# Side-chain changes in a minibinder for a Brumimicrobium DUF4296 protein

The site on the DUF4296 domain-containing protein from Brumimicrobium poses a problem of mixed chemistry. Its helices present aliphatic and aromatic side chains among charged and polar ones, so a binder must cover nonpolar surface while compensating the polar groups that it takes out of water. The binder examined here is a helical miniprotein of 93 residues.

Target sequence: MKKLMYLLMGSIYLLLGACSYQFDKQSAPDDLIPKDTFTLLLHEVMIVESYFKHQQSNVKAYSESLPEAILPIFEKYNVDSSRYASSMNYYSSRQEELIEIYSQIQDSLTLNTVEFE

Starting binder sequence: SLNLSPEERRFAYIKLGFLFRRALFADDPELKERFKAELRERILELRDVIEEDIARKARENGLSPEEVARLIEEFEEALENDPREVVYNFISP

The predicted pose of the binder on its target:
């Protein structure tokens, strides 16, 4: 009886995790940035974010200054803040997509980093 | 949930980073507050993991038990005020 209870509790926990994952999913917005483009865009944005985080003392100052700093990137990819936000919302709701996007960015950053000795 | 593998922990932090960006760039005030609330909820699910990481890193850097406790208090205050402060100050990509 106890062993069965533990198996049932474990199964419920896994199901709740699966439901939470599925509940997080969003339908694709009409203005979705294609994944490959979004990955390149996000990579450039993360470089600027890293630079600005070093210069800003708190999240309020960061949040007020960052949008202007990334406007040239948005212009390059022909997107605006609304389209970026809706695409971020979509990709962040899909674990497999999230992992793939981040892994591509992380691999690129690693290749651009040279370690000495 | 509290028994995350190193890889699961890493992906959990990556997800917080994406949710942080979403809460940062929402233009609509109601949507922004909803996204901040969702970020807060996800951080609460990871609270013990994050506090363990703060304490471990602080001790590795030689901080006293009192300084470690202060950092944990700062984390909890940030979570209450604006969950974006948690990601900004305590979670690095």
């Amino acid at each position: 009886m106890k062993k069965l209870m533990y198996l049932l509790m474990g199964s419920i926990y896994l199901l709740l995790g699966a439901c939470s994952y599925q509940f997080d999913k969003q339908s694709a917005p009409d203005d979705l940035i294609p994944k490959d483009t979004f990955t390149l865009l996000l990579h450039e944005v993360m470089i600027v974010e890293s630079y600005f985080k070093h210069q800003q003392s708190n999240v309020k100052a960061y949040s007020e200054s960052l949008p202007e700093a990334i406007l040239p990137i948005f212009e390059k990819y022909n997107v605006d803040s609304s389209r970026y936000a809706s695409s971020m919302n979509y990709y962040s709701s899909r674990q497999e997509e999230l992992i793939e996007i981040y892994s591509q960015i992380q691999d690129s950053l690693t290749l651009n980093t040279v370690e000495f000795e | 949930s509290l028994n995350l593998s190193p890889e699961e922990r890493r992906f959990a932090y990556i997800k917080l980073g994406f949710l942080f960006r979403r809460a940062l760039f929402a233009d609509d005030p109601e949507l922004k507050e909803r996204f901040k609330a969702e970020l807060r909820e996800r951080i609460l699910e990871l609270r013990d993991v994050i506090e363990e990481d703060i304490a471990r890193k602080a001790r590795e850097n030689g901080l006293s038990p009192e300084e470690v406790a202060r950092l944990i208090e700062e984390f909890e205050e940030a979570l209450e005020n604006d969950p974006r402060e948690v990601v900004y100050n305590f979670i690095s990509p």

All structures and binding outcomes are computed predictions, untested by experiment. Each mutant is made from and compared with the template, the best design so far. Changes are always in the binder, and the residues they contact are in the target.

## Ser1Met, Phe18Thr and Arg21Tyr

Ser1 lies in a loop with no stable contact. On helix 1, Phe18 rests against target Leu42, Met88, Ser92, Leu98 and Ile101, while Arg21 forms a salt bridge with Glu49. The predicted interaction suffers greatly, and the template stays. No reliable pose emerges, plausibly because a large hydrophobic group and a charge pair disappear together.

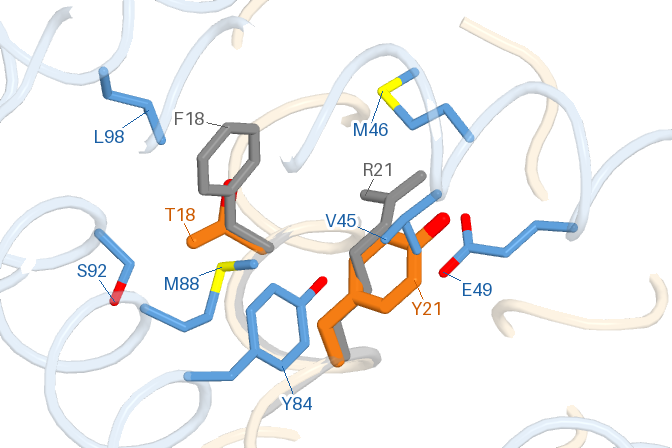
Phe18Thr and Arg21Tyr, overlaid on the template's pose near target Glu49, Met88 and Leu98, with old side chains gray, new ones orange and target residues blue. Each close-up shows one of several predicted models, with close polar atoms joined by dashes; some don't hold up in repeat predictions, and the text doesn't count them.

## Phe18Ile, Phe25Ile and Glu85Phe

Besides Phe18, this mutant replaces Phe25, which covers target Leu66, Ile70 and Tyr84, and Glu85 on helix 4, which meets Val59. It is predicted to bind less avidly than the template. Its placement is uncertain, but isoleucine may be too short to substitute for the rings.

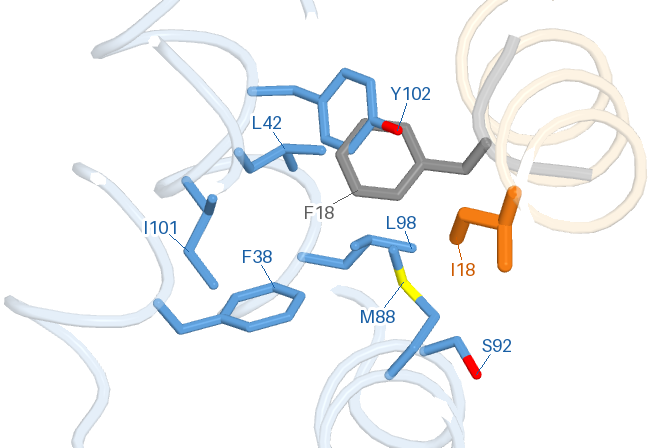
Phe18Ile among target Leu42, Met88, Ser92 and Leu98.

## Phe11Asp, Asp27Gln and Ser92Leu

Phe11 on helix 1 touches target Ile99. In the binder's loops, Asp27 hydrogen-bonds to target Ser81, and Ser92 has no regular partner. These changes boost predicted binding, and the mutant becomes the template. Asp11 still meets Ile99, now joined by binder Ile14, while Gln27 only grazes Ser81. Leu92 reaches target Lys53 and may add nonpolar packing, although no change can be credited separately.

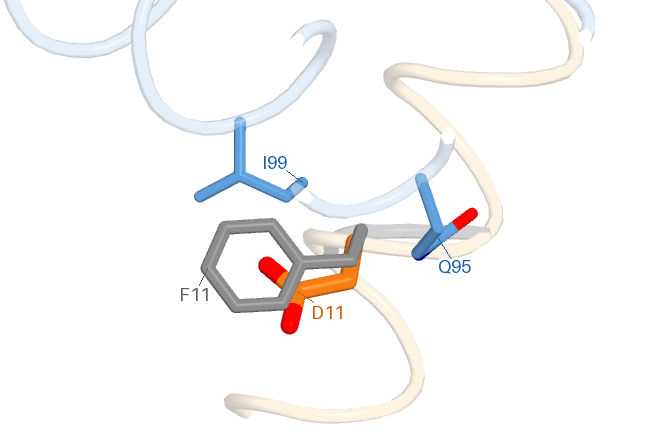
Phe11Asp beside target Gln95 and Ile99.

## Leu19Val and Arg21Gln

Leu19 on helix 1 brushes target Ser92, whereas Arg21 lies against Met46 and Met88 and pairs with Glu49. The modelled interface is far poorer than the template's. No dependable pose results, and loss of the salt bridge seems the likelier cause.

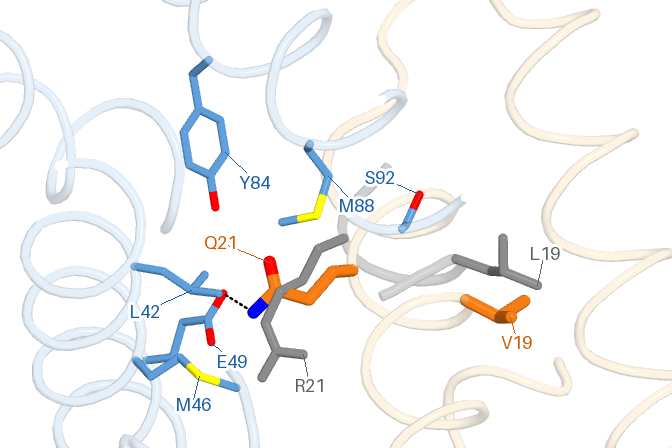
Arg21Gln and Leu19Val near target Met46, Glu49, Met88 and Ser92.

## Ile14Gln

Ile14 on helix 1 contacts target Ile99 and Tyr102. One would expect this mutant to bind more weakly than the template. Gln14 gives up Ile99 but keeps Tyr102, adding a backbone hydrogen bond, and binder Phe18 and Arg21 also engage that tyrosine. These gains apparently cannot replace a branched hydrocarbon on a nonpolar surface.

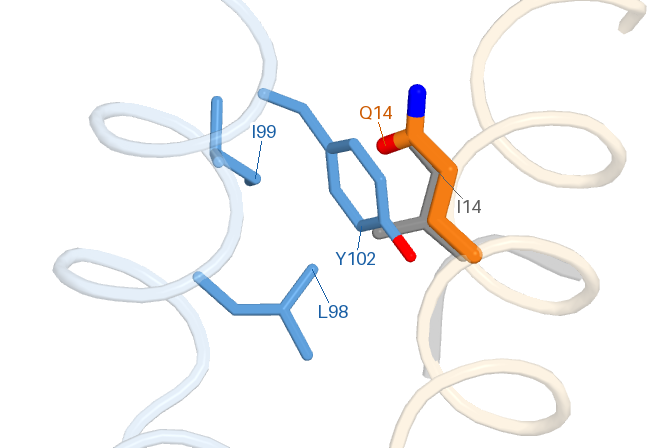
Ile14Gln beside target Leu98, Ile99 and Tyr102.

## Phe20Ile, Leu24Gly and Leu92Phe

On helix 1, Phe20 covers target Val59 and Tyr62, and Leu24 meets Tyr62 and Ser63; Leu92 rests on Lys53. With these changes, the binder is predicted to grip far worse. All three positions lose most or all of their contact, the pose shifts, and binder Tyr88 parts from target Gln56 and Asn58. Lost packing is a probable cause, and glycine may also destabilize the helix.

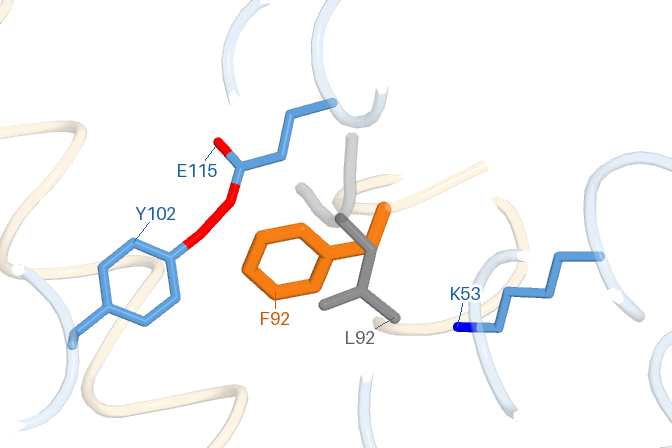
Leu92Phe with target Lys53, Tyr102 and Glu115.

## Asp11Gln

Asp11 lies against target Ile99. The predicted interaction is essentially unaffected, so the template keeps aspartate. Gln11 makes the same contact, and binder Phe18 gains target Tyr102. A negative charge therefore seems unnecessary here.

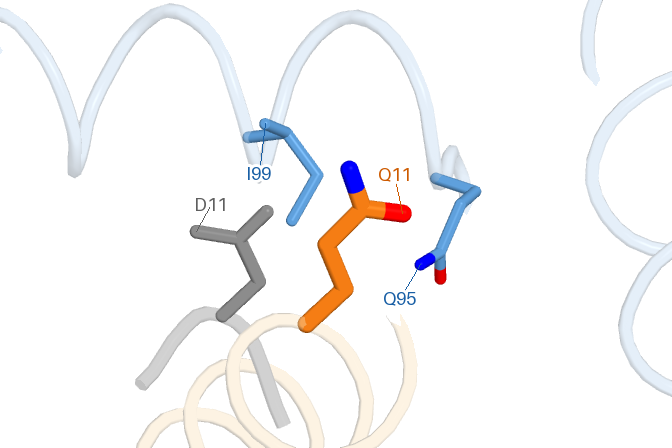
Asp11Gln beside target Gln95 and Ile99.

## Arg21Asn, Phe35Met and Leu92Asn

Arg21 pairs with target Glu49, Phe35 on helix 2 skims Asn89, and Leu92 meets Lys53. This mutant is expected to bind much less avidly than the template. Asn21 hydrogen-bonds to Glu49 and Tyr84, Met35 remains marginal, and Asn92 leaves Lys53. Neutral hydrogen bonds may be a poor exchange for the charge pair, though the lost leucine could also matter.

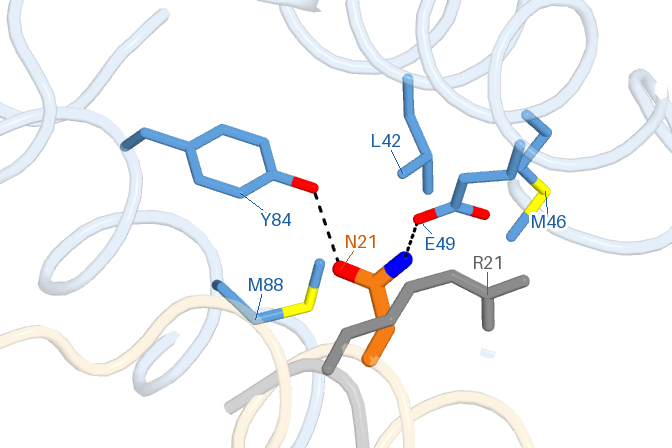
Arg21Asn among target Met46, Glu49, Tyr84 and Met88.

## Phe18Tyr and Glu85Ala

Phe18 occupies the pocket formed by target Leu42, Met88, Ser92 and Leu98, and Glu85 touches Val59. Together the changes reduce predicted binding. Tyr18 keeps the same neighbours, while Ala85 scarcely reaches Val59. Either burial of a hydroxyl or the shortened side chain could be responsible.

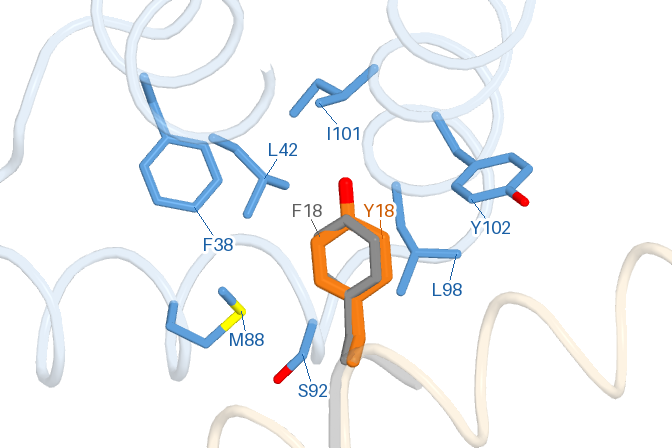
Phe18Tyr among target Leu42, Met88, Ser92 and Leu98.

## Phe18Tyr, Phe20Tyr and Arg22Leu

Phe18 sits in its pocket, Phe20 covers target Val59 and Tyr62, and Arg22 on helix 1 hydrogen-bonds to Asn89. The computed interface is much worse than the template's. The binder cannot be placed reliably, perhaps because hydroxyls enter nonpolar contacts while Asn89 loses a polar partner.

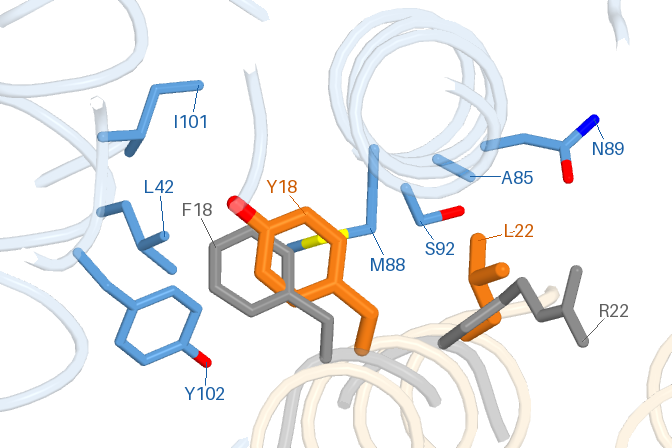
Phe18Tyr and Arg22Leu near target Leu42, Met88 and Asn89.

## Phe35Tyr

Phe35 makes only glancing contact with target Asn89. One would expect this mutant to bind more tightly, and it becomes the template. Tyr35 settles against Asn89, while binder Phe18, Arg22 and Phe25 gain target Tyr91, Met88 and Phe74, respectively. The hydroxyl probably extends the ring's reach toward a compatible amide.

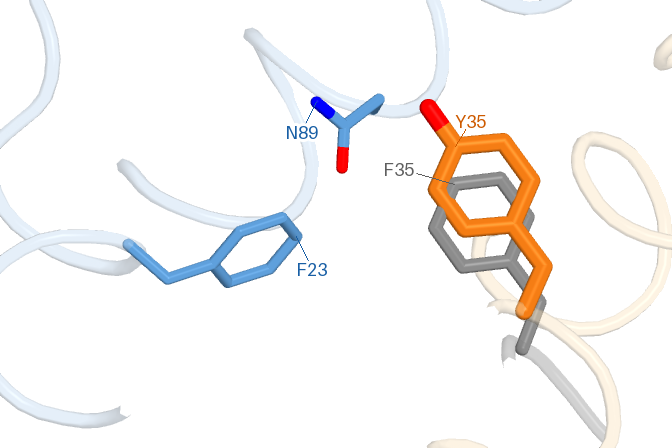
Phe35Tyr with target Phe23 and Asn89.

## Asp11Ile, Arg22Phe and Tyr88Thr

Asp11 touches target Ile99, and Arg22 engages Met88 and Asn89. Tyr88 on helix 4 lies among Lys53, Asn58, Val59 and Tyr62, with backbone-mediated hydrogen bonds to Lys53 and Gln56. With these changes, the modelled grip is far weaker. No trustworthy pose is found. Threonine probably cannot span the tyrosine's site, though the other changes may contribute.

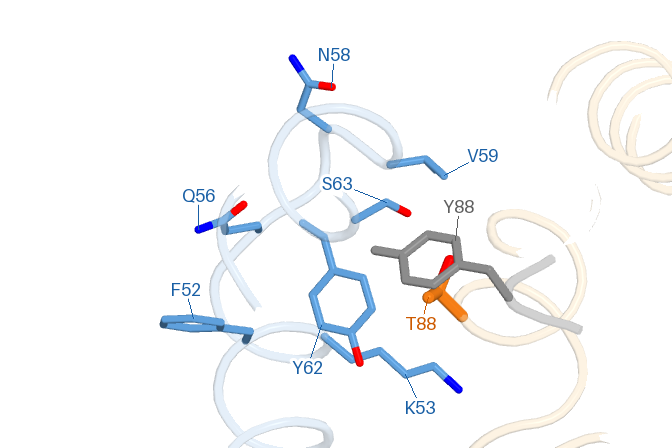
Tyr88Thr among target Lys53, Gln56, Asn58, Val59 and Tyr62.

## Lys15Glu and Arg84Ser

Lys15 on helix 1 rests on target Leu98, and Arg84 on helix 4 grazes Val59. The predicted interaction benefits, and both changes enter the template. The new side chains keep those contacts, and binder Tyr35 gains a hydrogen bond to target Asn89, while binder Ile14, Phe18 and Arg22 each lose some packing. The contacts do not clearly explain the gain.

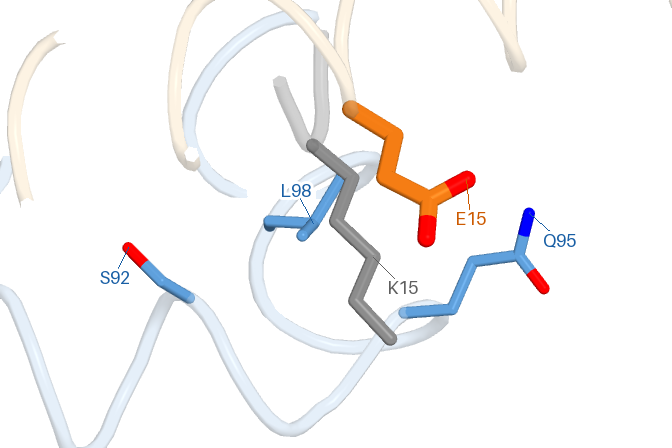
Lys15Glu beside target Ser92, Gln95 and Leu98.

## Leu44Glu, Lys57Glu and Pro93Asn

Leu44 and Lys57 on helix 2 make no lasting contact, and the terminal Pro93 brushes target Lys53. The modelled interface is about equal to that of the template, which is retained. Binder Gln27 gains target Ser81, but the changed residues stay peripheral, which probably explains the tolerance.

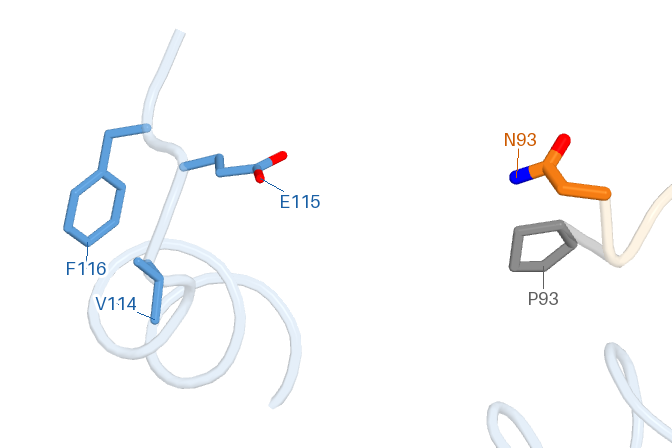
Pro93Asn with target Val114, Glu115 and Phe116.

## Phe18Tyr and Lys57Ala

In this template, Phe18 supplements its pocket contacts with target Tyr102 and a backbone hydrogen bond to target Ser92; Lys57 has no partner. The mutant is predicted to bind far less avidly. The pose shifts, and Tyr18 stays in the pocket without those additional interactions. Since Ala57 also lacks a partner, the hydroxyl is the likelier cause.

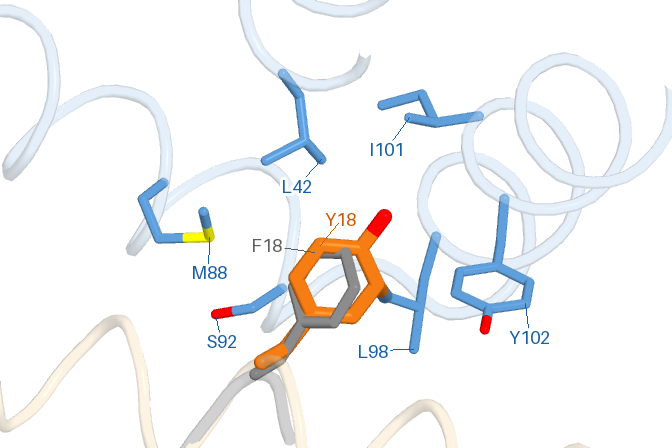
Phe18Tyr among target Leu42, Met88, Ser92, Leu98 and Tyr102.

## Phe20Leu

Phe20 lies across target Val59 and Tyr62. The change reduces predicted binding. Leu20 holds neither partner, suggesting that hydrophobicity is insufficient without the ring's reach and flat face.

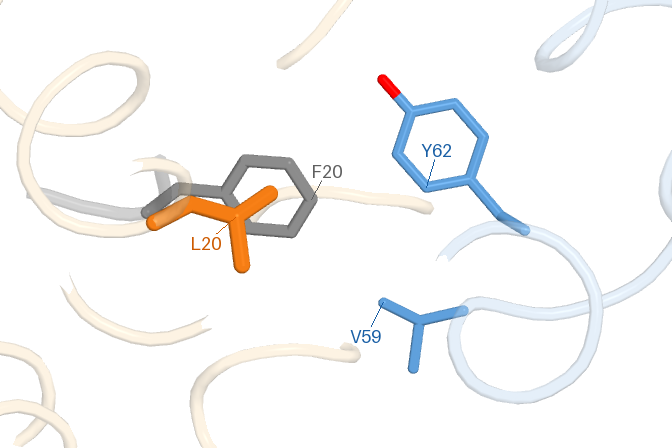
Phe20Leu with target Val59 and Tyr62.

## Phe25Trp

Phe25 covers target Leu66, Pro67, Ile70 and Tyr84. One would expect this mutant to bind about as tightly as the template, which stays. Trp25 gives up Leu66 and adds target Phe74, Ser81 and Ala85. This patch appears to accommodate a larger ring without rewarding it.

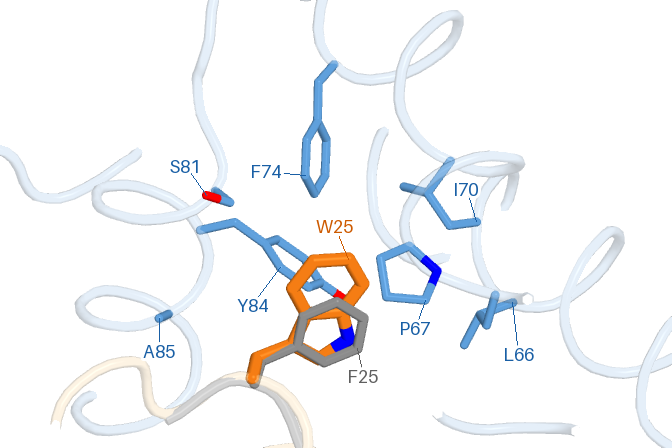
Phe25Trp among target Leu66, Pro67, Ile70, Phe74 and Tyr84.

## Arg22Lys

Arg22 lies against target Asn89. With lysine, the binder is predicted to grip less well. Lys22 keeps the contact and even hydrogen-bonds to Asn89, so the contacts leave the loss unexplained. Arginine's broad guanidinium group may simply fit better.

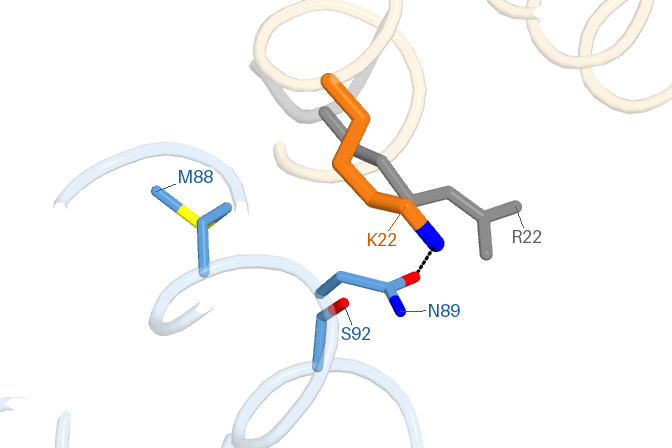
Arg22Lys beside target Met88, Asn89 and Ser92.

## Arg21Gln

Arg21 touches target Met88 and forms the salt bridge with Glu49. The predicted interaction suffers severely. Gln21 keeps both neighbours and hydrogen-bonds to Glu49 and Tyr84, while binder Leu24 loses target Tyr62. Made alone, this change suggests that a neutral amide cannot replace arginine's charge and length.

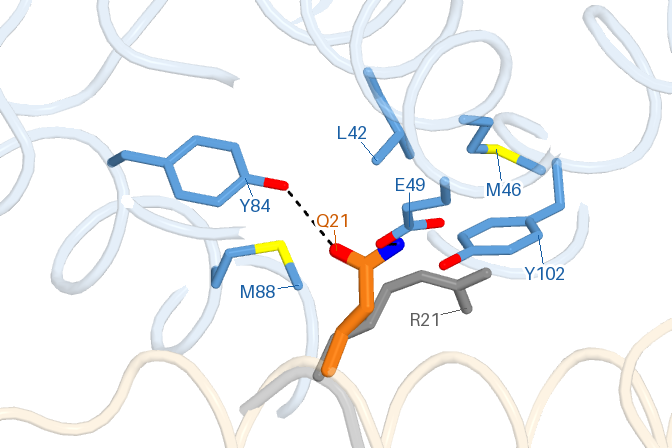
Arg21Gln among target Met46, Glu49, Tyr84 and Met88.

## The final template and the target's preferences

The best design carries Phe11Asp, Lys15Glu, Asp27Gln, Phe35Tyr, Arg84Ser and Ser92Leu. Its interface is modelled with confidence, and it is predicted to bind far better than the starting design.

Final binder sequence: SLNLSPEERRDAYIELGFLFRRALFAQDPELKERYKAELRERILELRDVIEEDIARKARENGLSPEEVARLIEEFEEALENDPSEVVYNFILP

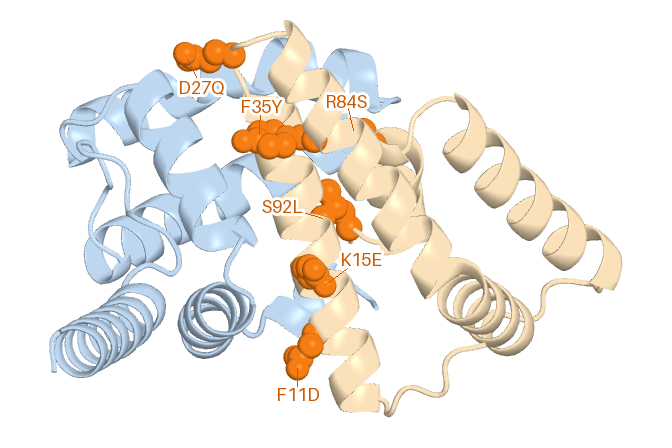
The final complex, with the target pale blue, the binder pale orange and side chains that differ from the start as orange spheres.

The predictions favor an interface carried by the binder's helix 1, with Phe18 in the pocket around target Leu42, Met88 and Leu98, and Arg21 paired with target Glu49. Every mutant replacing either fares worse, although Phe18 is never changed alone. Around them, the binder does best with isoleucine at 14, phenylalanine at 20, arginine at 22 and an aromatic ring at 25. On helix 2, tyrosine at 35 suits target Asn89 better than phenylalanine does.

Support for binder Leu24, Tyr88 and Leu92, and for Glu15 with Ser84, comes only from combined changes, while positions 11, 44, 57 and 93 tolerate some variation. The changes to avoid, on these predictions, are neutral residues at 21, polar groups at 14 or 18, and smaller side chains over target Val59 and Tyr62, even when the replacement offers a new hydrogen bond.